Designing an antibody Fv against a Schlafen AlbA-2 domain

The site on this Schlafen AlbA-2 domain-containing protein, from the Bacteroidota/Chlorobiota group, posed a mixed chemical problem. It offered a strand with backbone groups available for pairing, and glutamates interspersed with hydrophobic side chains, so a binder had to accommodate charge and grease close together. All structures and outcomes here came from prediction, with nothing measured in a laboratory.

Target: MPFSFDLNSQGYLKKRESFDLEYKQNFQLGDNLLKYIKTMVGMANNRGGEIVFGIKDSLHIPLGMTNNKFISTDPKTIDAKIREYFEPSLKWEAKEIEFEGKTFGLISVREAQEKPVL

Starting Fv: VH: QVQLVQSGAEVKKPGSSVKVSCKASGGSISDFGISWVRQAPGQGLEWMGGIRLSKGTINYAQKFQGRVTITADESTSTAYMELSSLRSEDTAVYYCAREEKVNNSISMGVWGQGTTVTVSS VL: QSVLTQPPSVSEAPRQRVTISCSGSSSNIGSNGVNWYQQLPGKAPKLLIYYNNMRASGVSDRFSGSKSGTSASLAISGLQSEDEADYYCAATDGSESSVVFGGGTQLTVL

Backbone model:
């Protein structure tokens, strides 16, 4: 089920993290990018999933991202890194979301048609 | 939760102008854009324009360019839409809505109750 | 004529599934996300689906959206009498300057 901003009365996200939904405060490059890619491959080998950037994960508070690294990173660069390490390629999308004056990043990964992605 | 409350119904004569207000509570129009959409009796929805204070932009649908003026007052968290040179075909319900955005795609997640404007000769 | 094309009406029996189509062009649906709105009689529109398939807060998972090329579809499963409404598709047209709507589809649950 696609991610949505379904908030409780305190303004916190109702939906908790799971195998198909992961929250991060900010997008980072380097070793963190490789960790996100491994997560994306794991999601593709299962039922798909989403990584949401801008959420304080312990409290599920939608604070927004505090740097511009997600927005400034070309998705083709991420896709090239995925293709460098894994085959077959993933079906995924990066989205920038503006919500209540804050900016969030969303990576959506579809379930792989050919498994496992190695 | 953000709520949008619009000004009351108006009856106008052809050639005059109308100015509809849209007050946001539970949030600030400094943080989100406001779209204006109208609906004539028995007809569909028609986008008129939008104001995005955080981006410093105002955009108008081409059909209304030159007749519509959209403004906002951040201190009262109120947006305004003024439509001039009214004609009978401008009889409609006028809605304001809070804009939300994914990539370059605008959606309208919170709507005002609507303001009925009747233009009769 | 509305910029986006929808059937004027659709109907289906309770508990069944219905789809509502929306056809546009490369400058709107082809390049931008599609939104779906429900309008009950005498009420303001309500956002159901945004950016093709994302569900608005509080919207039942009986509602789903999809997009292929310049066309989009809203699906409603497990039809209930309270689903009787007008449904509008919408999309940003061009780079960000305007929003265009479909003409609306009247749903009847028989």
């Amino acid at each position: 089920m696609p991610f949505s901003f379904d908030l409780n009365s305190q303004g916190y996200l109702k939906k908790r993290e799971s195998f198909d939904l992961e929250y991060k405060q900010n997008f980072q490059l380097g070793d963190n990018l490789l960790k996100y890619i491994k997560t994306m491959v794991g999601m593709a080998n299962n039922r798909g999933g989403e990584i949401v950037f801008g959420i304080k994960d312990s409290l599920h508070i939608p604070l927004g991202m505090t740097n511009n690294k997600f927005i400034s990173t070309d998705p083709k660069t991420i896709d090239a890194k995925i293709r460098e390490y894994f085959e077959p390629s993933l079906k995924w999308e990066a989205k920038e979301i503006e919500f209540e004056g804050k900016t969030f990043g969303l990576i959506s990964v579809r379930e792989a048609q050919e498994k496992p992605v190695l | 939760q953000v709520q949008l409350v619009q000004s009351g119904a108006e009856v106008k004569k052809p050639g005059s102008s109308v100015k509809v207000s849209c007050k946001a509570s539970g949030g600030s129009i400094s943080d989100f854009g406001i779209s204006w959409v109208r609906q004539a009796p028995g007809q569909g929805l028609e986008w008129m324009g939008g104001i995005r204070l955080s981006k410093g932009t105002i955009n108008y649908a081409q059909k209304f360019q030159g007749r519509v003026t959209i403004t906002a007052d951040e201190s009262t968290s109120t947006a305004y839409m003024e439509l001039s040179s009214l004609r009978s075909e401008d009889t409609a319900v006028y809605y304001c809505a809070r804009e939300e955005k994914v990539n370059n795609s605008i959606s309208m997640g919170v709507w005002g109750q609507g303001t009925t404007v009747t233009v009769s000769s | 004529q509305s910029v986006l094309t929808q059937p004027p009406s659709v109907s289906e029996a309770p508990r069944q599934r219905v789809t509502i189509s929306c056809s546009g062009s490369s400058s709107n649906i082809g390049s931008n996300g599609v939104n779906w709105y429900q309008q009950l009689p005498g009420k303001a529109p309500k956002l159901l689906i945004y950016y093709n398939n994302m569900r608005a807060s509080g919207v039942s998972d009986r509602f789903s959206g999809s997009k292929s090329g310049t066309s989009a579809s809203l699906a409603i499963s497990g039809l209930q009498s309270e689903d009787e409404a007008d449904y509008y598709c919408a999309a940003t047209d061009g780079s960000e300057s305007s929003v265009v709507f479909g003409g609306g589809t009247q749903l009847t649950v028989l």

Numbering is sequential along each chain, and residues without a VH or VL label are the target's. In the starting model, VH Lys101 and VH Asn103 of CDR-H3 paired backbone to backbone with Glu98 and Glu96. VH Lys55 and VH Arg98 formed salt bridges with Glu98 and Glu100, while CDR-L2 reached toward the target's N-terminus. Each variant was built on the incumbent, the best design up to that point, and compared with it.

The first variant was VH Asp31Tyr/Ser107Phe. VH Asp31, in CDR-H1, had a backbone hydrogen bond with Gly101, and VH Ser107, in CDR-H3, had no steady contact. Predicted binding was on par with the incumbent's, so the starting design stayed. The tyrosine only grazed Gly101 and the phenylalanine found no partner, while hydrogen bonds gained and lost elsewhere may have cancelled out.

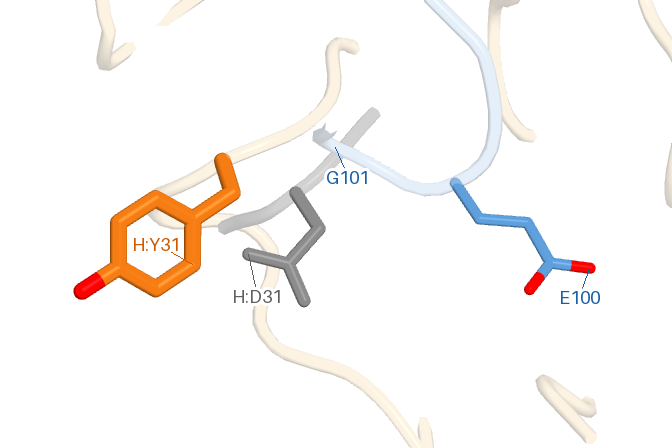
VH Asp31Tyr near target Glu100 and Gly101, with the old side chain gray, the new one orange and target residues blue. Here and below, any dashes link polar atoms that lie close in one sampled model; a bond that most other predictions lack is treated as absent in the text.

In VH Arg52Asn/Glu100Asp, the original CDR-H2 arginine made no steady contact, and the CDR-H3 glutamate lay against Phe99. The pair produced much tighter predicted binding and became the incumbent. VH Asp100 kept Phe99 and hydrogen-bonded to the backbone of target Glu100, against which VH Arg98 now also packed. VH Asn52 touched nothing steadily. The shorter acid may have seated the loop better, although neither replacement was tested alone.

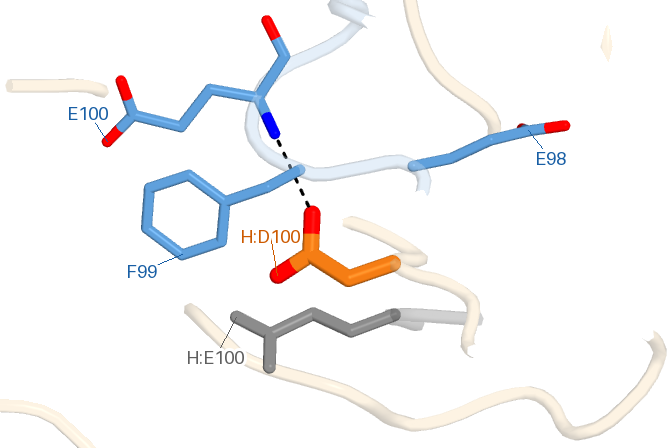
VH Glu100Asp beside target Glu98, Phe99 and Glu100.

VH Phe32Leu with VL Arg55Lys changed two residues in light contact, the first with Glu100 and Gly101, the second with Met1 and Ser4. The prediction marked this as a large setback. No reliable pose emerged, and such faint original contacts did not explain why.

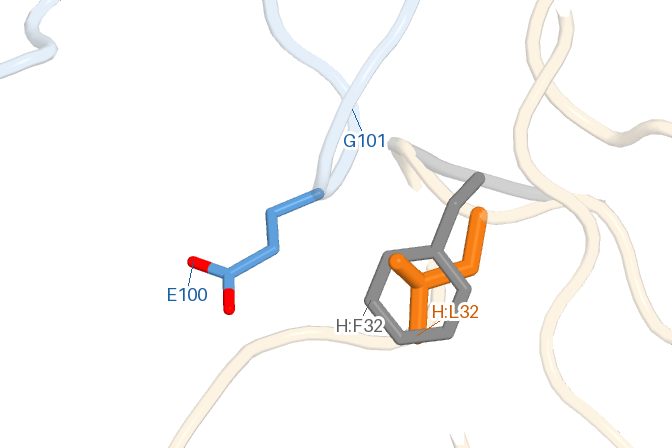
VH Phe32Leu laid onto the earlier pose, near target Glu100 and Gly101.

Next came VH Asp31Gly with VL Tyr50Asn. The aspartate now only brushed Gly101, and the framework tyrosine skimmed Ser4 and Phe5. This variant was dropped, with far weaker predicted binding. The model could not place it with confidence. Glycine may have loosened CDR-H1, or the tyrosine ring may have supported nearby loops.

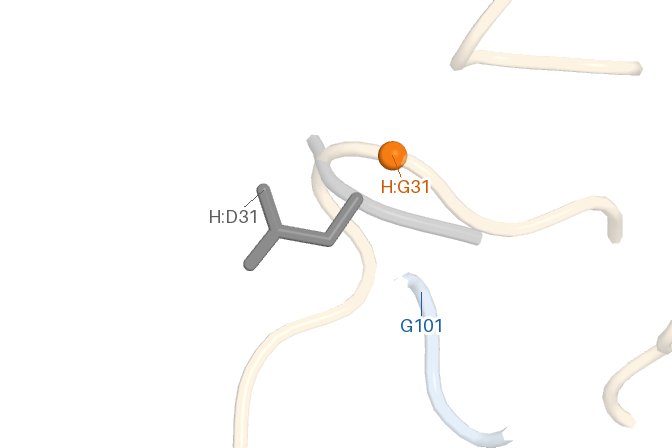
VH Asp31Gly superposed on the earlier pose, beside target Gly101.

VH Lys101Arg with VL Tyr50Gly replaced the lysine that paired with and packed against Glu98, along with the same tyrosine near Ser4 and Phe5. The variant was predicted to bind less well. The arginine kept both interactions and added a salt bridge to Glu98, while the glycine made no steady contact. Losing the ring may have cost more than the new ion pair returned.

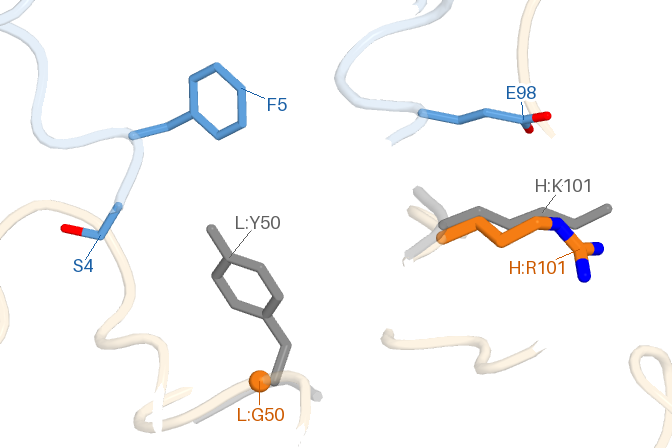
VH Lys101Arg and VL Tyr50Gly with target Ser4, Phe5 and Glu98.

VH Val102Glu with VL Arg55Thr altered a CDR-H3 valine resting on Lys95 and Ile97, and the arginine near Met1 and Ser4. Computed binding was far worse than the incumbent's, with no trustworthy pose. A carboxylate would plausibly fit poorly against Ile97 and between the strand's glutamates, though losing VL Arg55 may also have mattered.

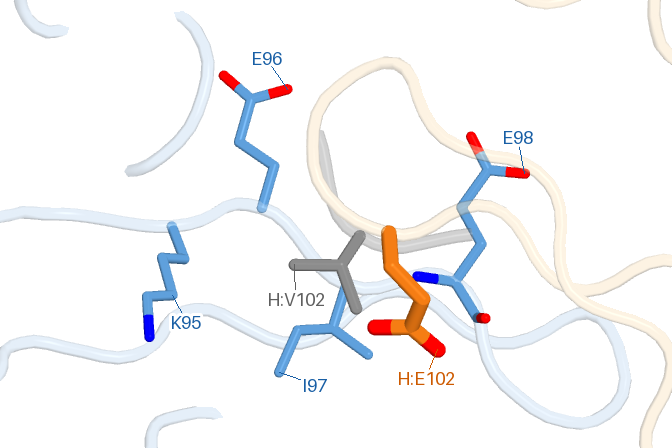
VH Val102Glu laid onto the earlier pose, along target Lys95, Glu96, Ile97 and Glu98.

In VH Phe32Tyr with VL Ser57Ile, the phenylalanine had grazed Glu100 and Gly101, and the CDR-L2 serine had hydrogen-bonded to Asp6 and the Leu7 backbone. Together they produced much looser predicted binding. The tyrosine brushed only Gly101, and the isoleucine packed against Phe5 and Phe99. That hydrophobic contact may have been a poor trade for a small polar side chain.

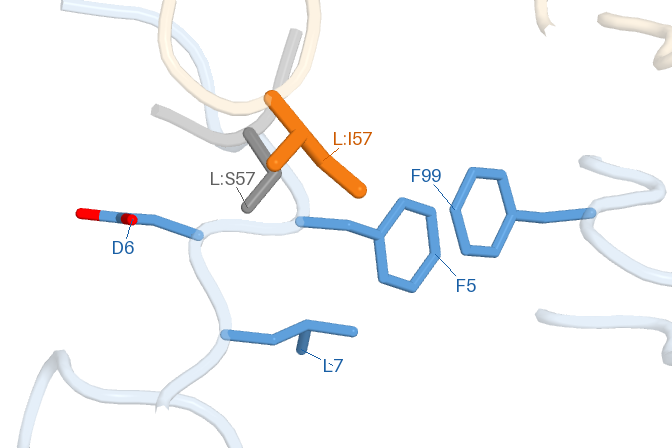
VL Ser57Ile among target Phe5, Asp6, Leu7 and Phe99.

VH Asp31Gly returned with VL Ser57Lys, removing the aspartate beside Gly101 and the serine bonded to Asp6 and Leu7. This was a major setback in the model. The glycine had no steady contact, and the lysine merely skimmed Phe5, Leu7 and Glu100. VH Phe32 settled against Glu100 and Gly101, but the salt bridges of VH Lys55 and VH Arg98 both vanished, suggesting a shifted interface.

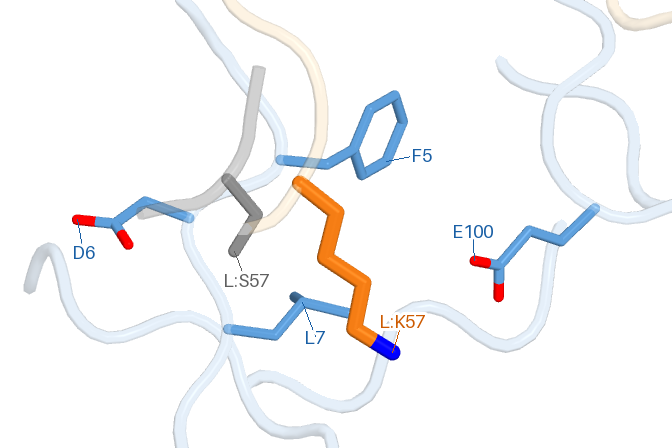
VL Ser57Lys near target Phe5, Asp6, Leu7 and Glu100.

VH Asp31Asn/Asp100Glu changed the light contact with Gly101 and reversed the earlier shortening of the acid that engaged Phe99 and the target Glu100 backbone. It was discarded, being predicted to bind far worse. The asparagine still grazed Gly101 and the glutamate still met Phe99, but the backbone hydrogen bond and the packing of VH Arg98 were lost. Since VH Asn52 remained, this pointed toward VH Asp100 as the source of the earlier gain, without isolating it.

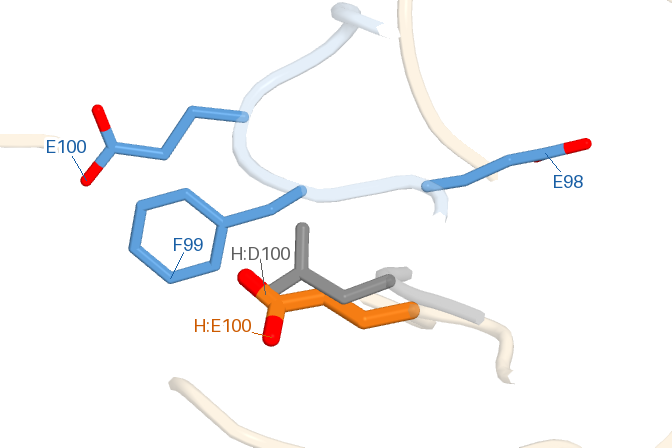
VH Asp100Glu beside target Glu98, Phe99 and Glu100.

VH Asn103Ser with VL Tyr51Arg replaced the asparagine hydrogen-bonded to the Glu96 backbone and a CDR-L2 tyrosine lying on Lys95. The variant was expected to bind much more weakly, and its pose was uncertain. Serine may have been too short to stand in for the amide, and arginine would have put positive charge beside Lys95.

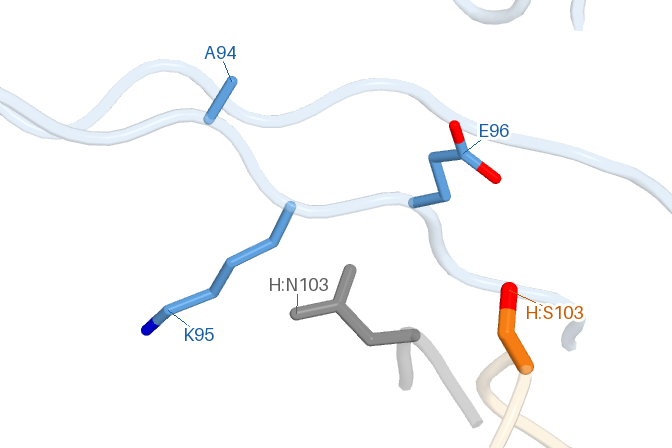
VH Asn103Ser superposed on the earlier pose, near target Ala94, Lys95 and Glu96.

In VH Arg98Tyr with VL Met54Phe, the arginine had packed and ion-paired with Glu100, while the CDR-L2 methionine had brushed Pro2, Phe3, Ile97 and Leu106. Predicted binding fell far below the incumbent's, and no dependable pose was found. Tyrosine could not supply the charge, and a rigid ring may have crowded the methionine's niche.

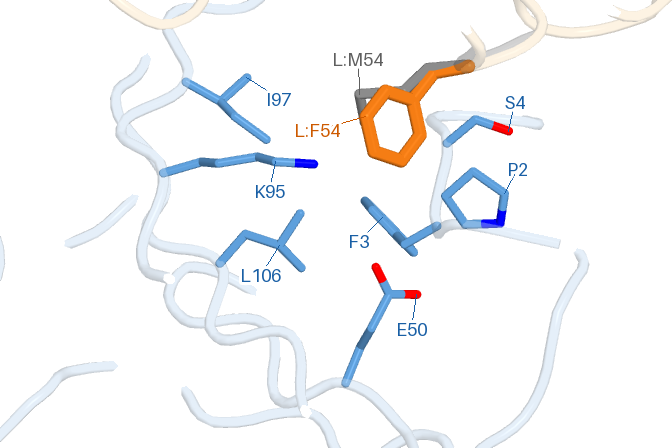
VL Met54Phe laid onto the earlier pose, with target residues including Pro2, Phe3, Ile97 and Leu106.

VH Ile58Leu/Ser107Phe changed residues in CDR-H2 and CDR-H3 that had no steady target contact. It produced tighter predicted binding and became the incumbent. The leucine remained uninvolved, and the phenylalanine just reached Phe99. So faint a contact hardly explained the gain, and VH Ser107Phe had already appeared in a neutral variant, so an effect on loop shape was only a possibility.

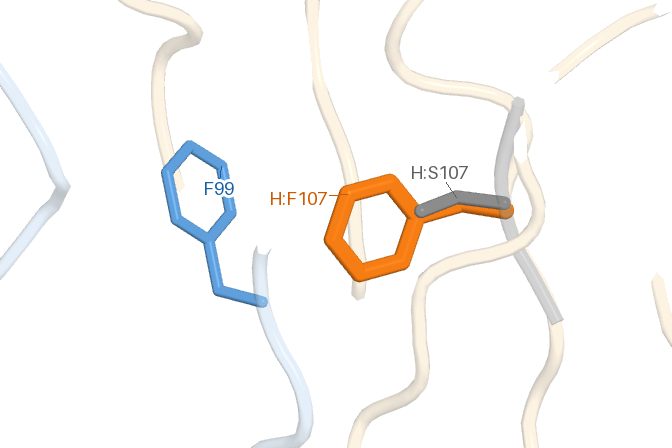
VH Ser107Phe near target Phe99.

VH Arg98Asp/Val102Ile altered the salt bridge to Glu100 and the packing on Lys95 and Ile97. The model judged it a severe setback and gave no confident placement. An acid facing Glu100 would turn attraction into repulsion, which could have masked any effect of the modestly larger isoleucine.

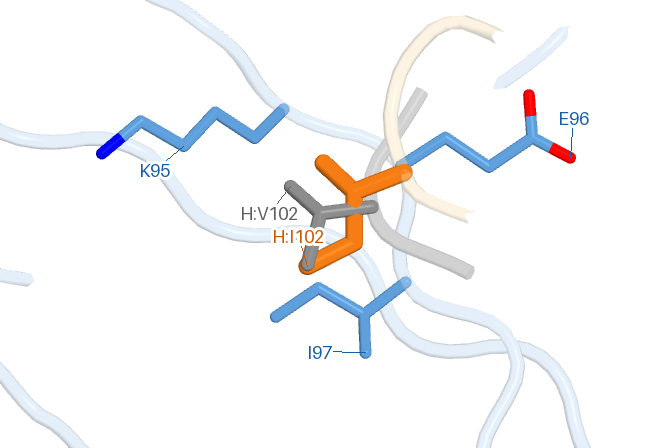
VH Val102Ile superposed on the earlier pose, along target Lys95, Glu96 and Ile97.

VH Arg98Val with VL Asn53Val replaced the same arginine at Glu100 and a CDR-L2 asparagine resting on Pro2. It was rejected for much poorer predicted binding, again without a reliable pose. Aromatic, acidic and aliphatic replacements of VH Arg98 had now all fared badly, consistent with a need for its long cationic side chain, although each had a companion replacement.

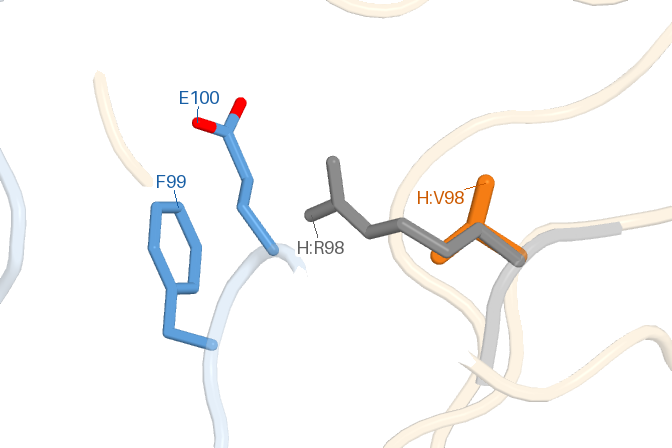
VH Arg98Val laid onto the earlier pose, beside target Phe99 and Glu100.

VH Asn104Lys with VL Asn53Asp changed a CDR-H3 residue lacking steady contact and the asparagine on Pro2. The variant was predicted to bind better and became the incumbent. The lysine found no steady partner, while the aspartate lightly touched Lys95. VH Val2 now packed on Glu100, and VL Ser57 packed on Asp6 but lost its bond to Leu7. Charge complementarity, with Lys95 or the acidic strand, was a plausible reason.

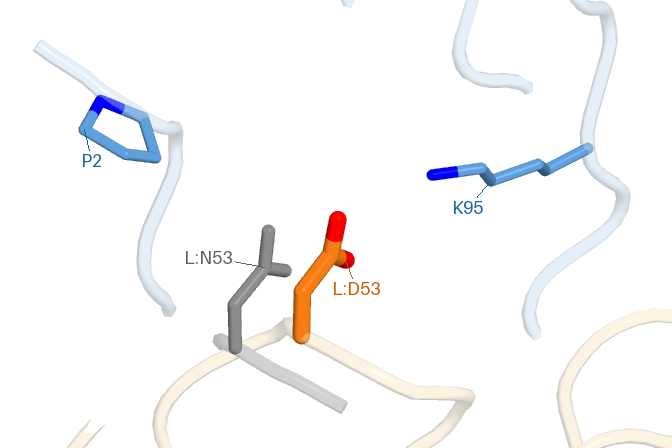
VL Asn53Asp with target Pro2 and Lys95.

VH Asp100Ser with VL Ser57Gly trimmed the acid at Phe99 and the Glu100 backbone, and the serine against Asp6. Modelled binding was far worse than the incumbent's. VH Ser100 kept Phe99 but lost the hydrogen bond, VL Gly57 only brushed Phe5 and Asp6, and VH Val2 left Glu100. Aspartate seemed to combine the reach and chemistry that this spot favored, though the glycine could have shared the blame.

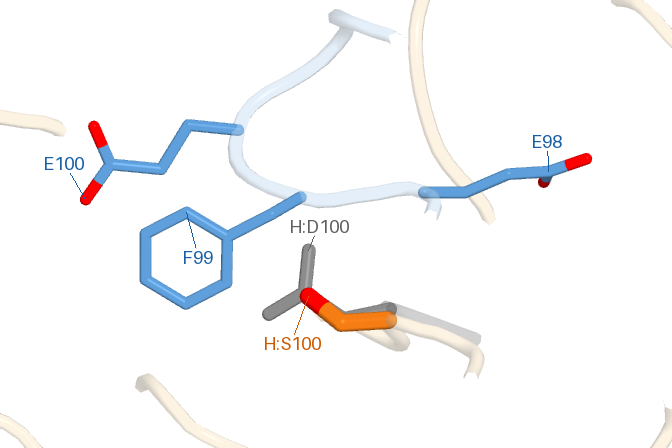
VH Asp100Ser beside target Glu98, Phe99 and Glu100.

VH Asn103Tyr with VL Ser57Arg replaced the asparagine bonded to the Glu96 backbone and the serine against Asp6. It produced far looser predicted binding, with no credible pose. Both new side chains may have been too bulky, although smaller replacements at these positions had also appeared only in weaker variants, suggesting a need for specific polar fit.

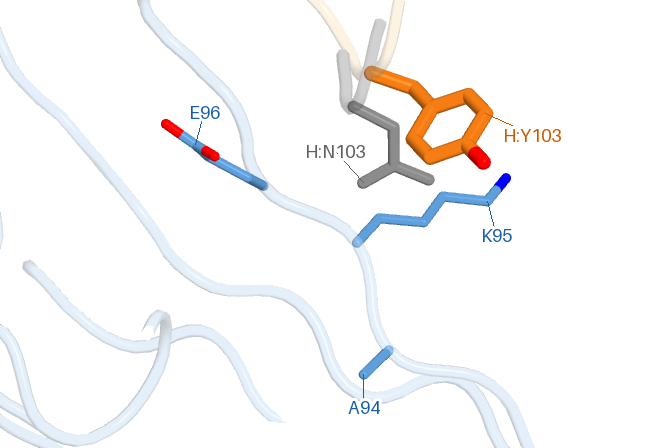
VH Asn103Tyr superposed on the earlier pose, near target Ala94, Lys95 and Glu96.

The best design overall carried VH Arg52Asn/Ile58Leu/Glu100Asp/Asn104Lys/Ser107Phe and VL Asn53Asp. Its modelled interface was confident, and its predicted binding was far better than that of the start.

Final Fv: VH: QVQLVQSGAEVKKPGSSVKVSCKASGGSISDFGISWVRQAPGQGLEWMGGINLSKGTLNYAQKFQGRVTITADESTSTAYMELSSLRSEDTAVYYCAREDKVNKSIFMGVWGQGTTVTVSS VL: QSVLTQPPSVSEAPRQRVTISCSGSSSNIGSNGVNWYQQLPGKAPKLLIYYNDMRASGVSDRFSGSKSGTSASLAISGLQSEDEADYYCAATDGSESSVVFGGGTQLTVL

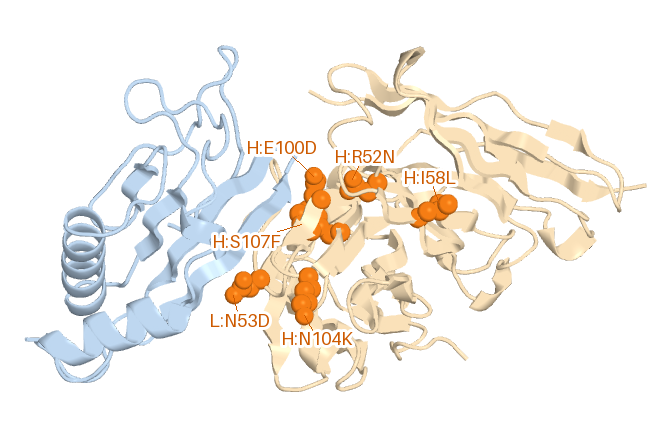
The final complex, with the target pale blue, the binder pale orange and side chains that differ from the start as orange spheres.

The predictions favored a CDR-H3 running along the target strand, with VH Lys101 and VH Asn103 pairing with the backbone of Glu98 and Glu96, and a compact hydrophobic VH Val102 against Lys95 and Ile97. They favored positive partners for the glutamates, VH Arg98 for Glu100 and VH Lys55 for Glu98, and a short acid, VH Asp100, at Phe99 and the Glu100 backbone. Around this core, the preferred design kept aromatic rings at VH Phe32, VL Tyr50 and VL Tyr51, and a small polar VL Ser57 at Asp6.

Because replacements came in pairs, the cautions apply most safely to those combinations. The predictions argued against removing the charge of VH Arg98, lengthening or trimming VH Asp100, putting an acid against Ile97, placing glycine at VH position 31, or exchanging VH Asn103 or VL Ser57 for something larger or smaller. They favored preserving the strand pairing and ion pairs while tuning the residues around them.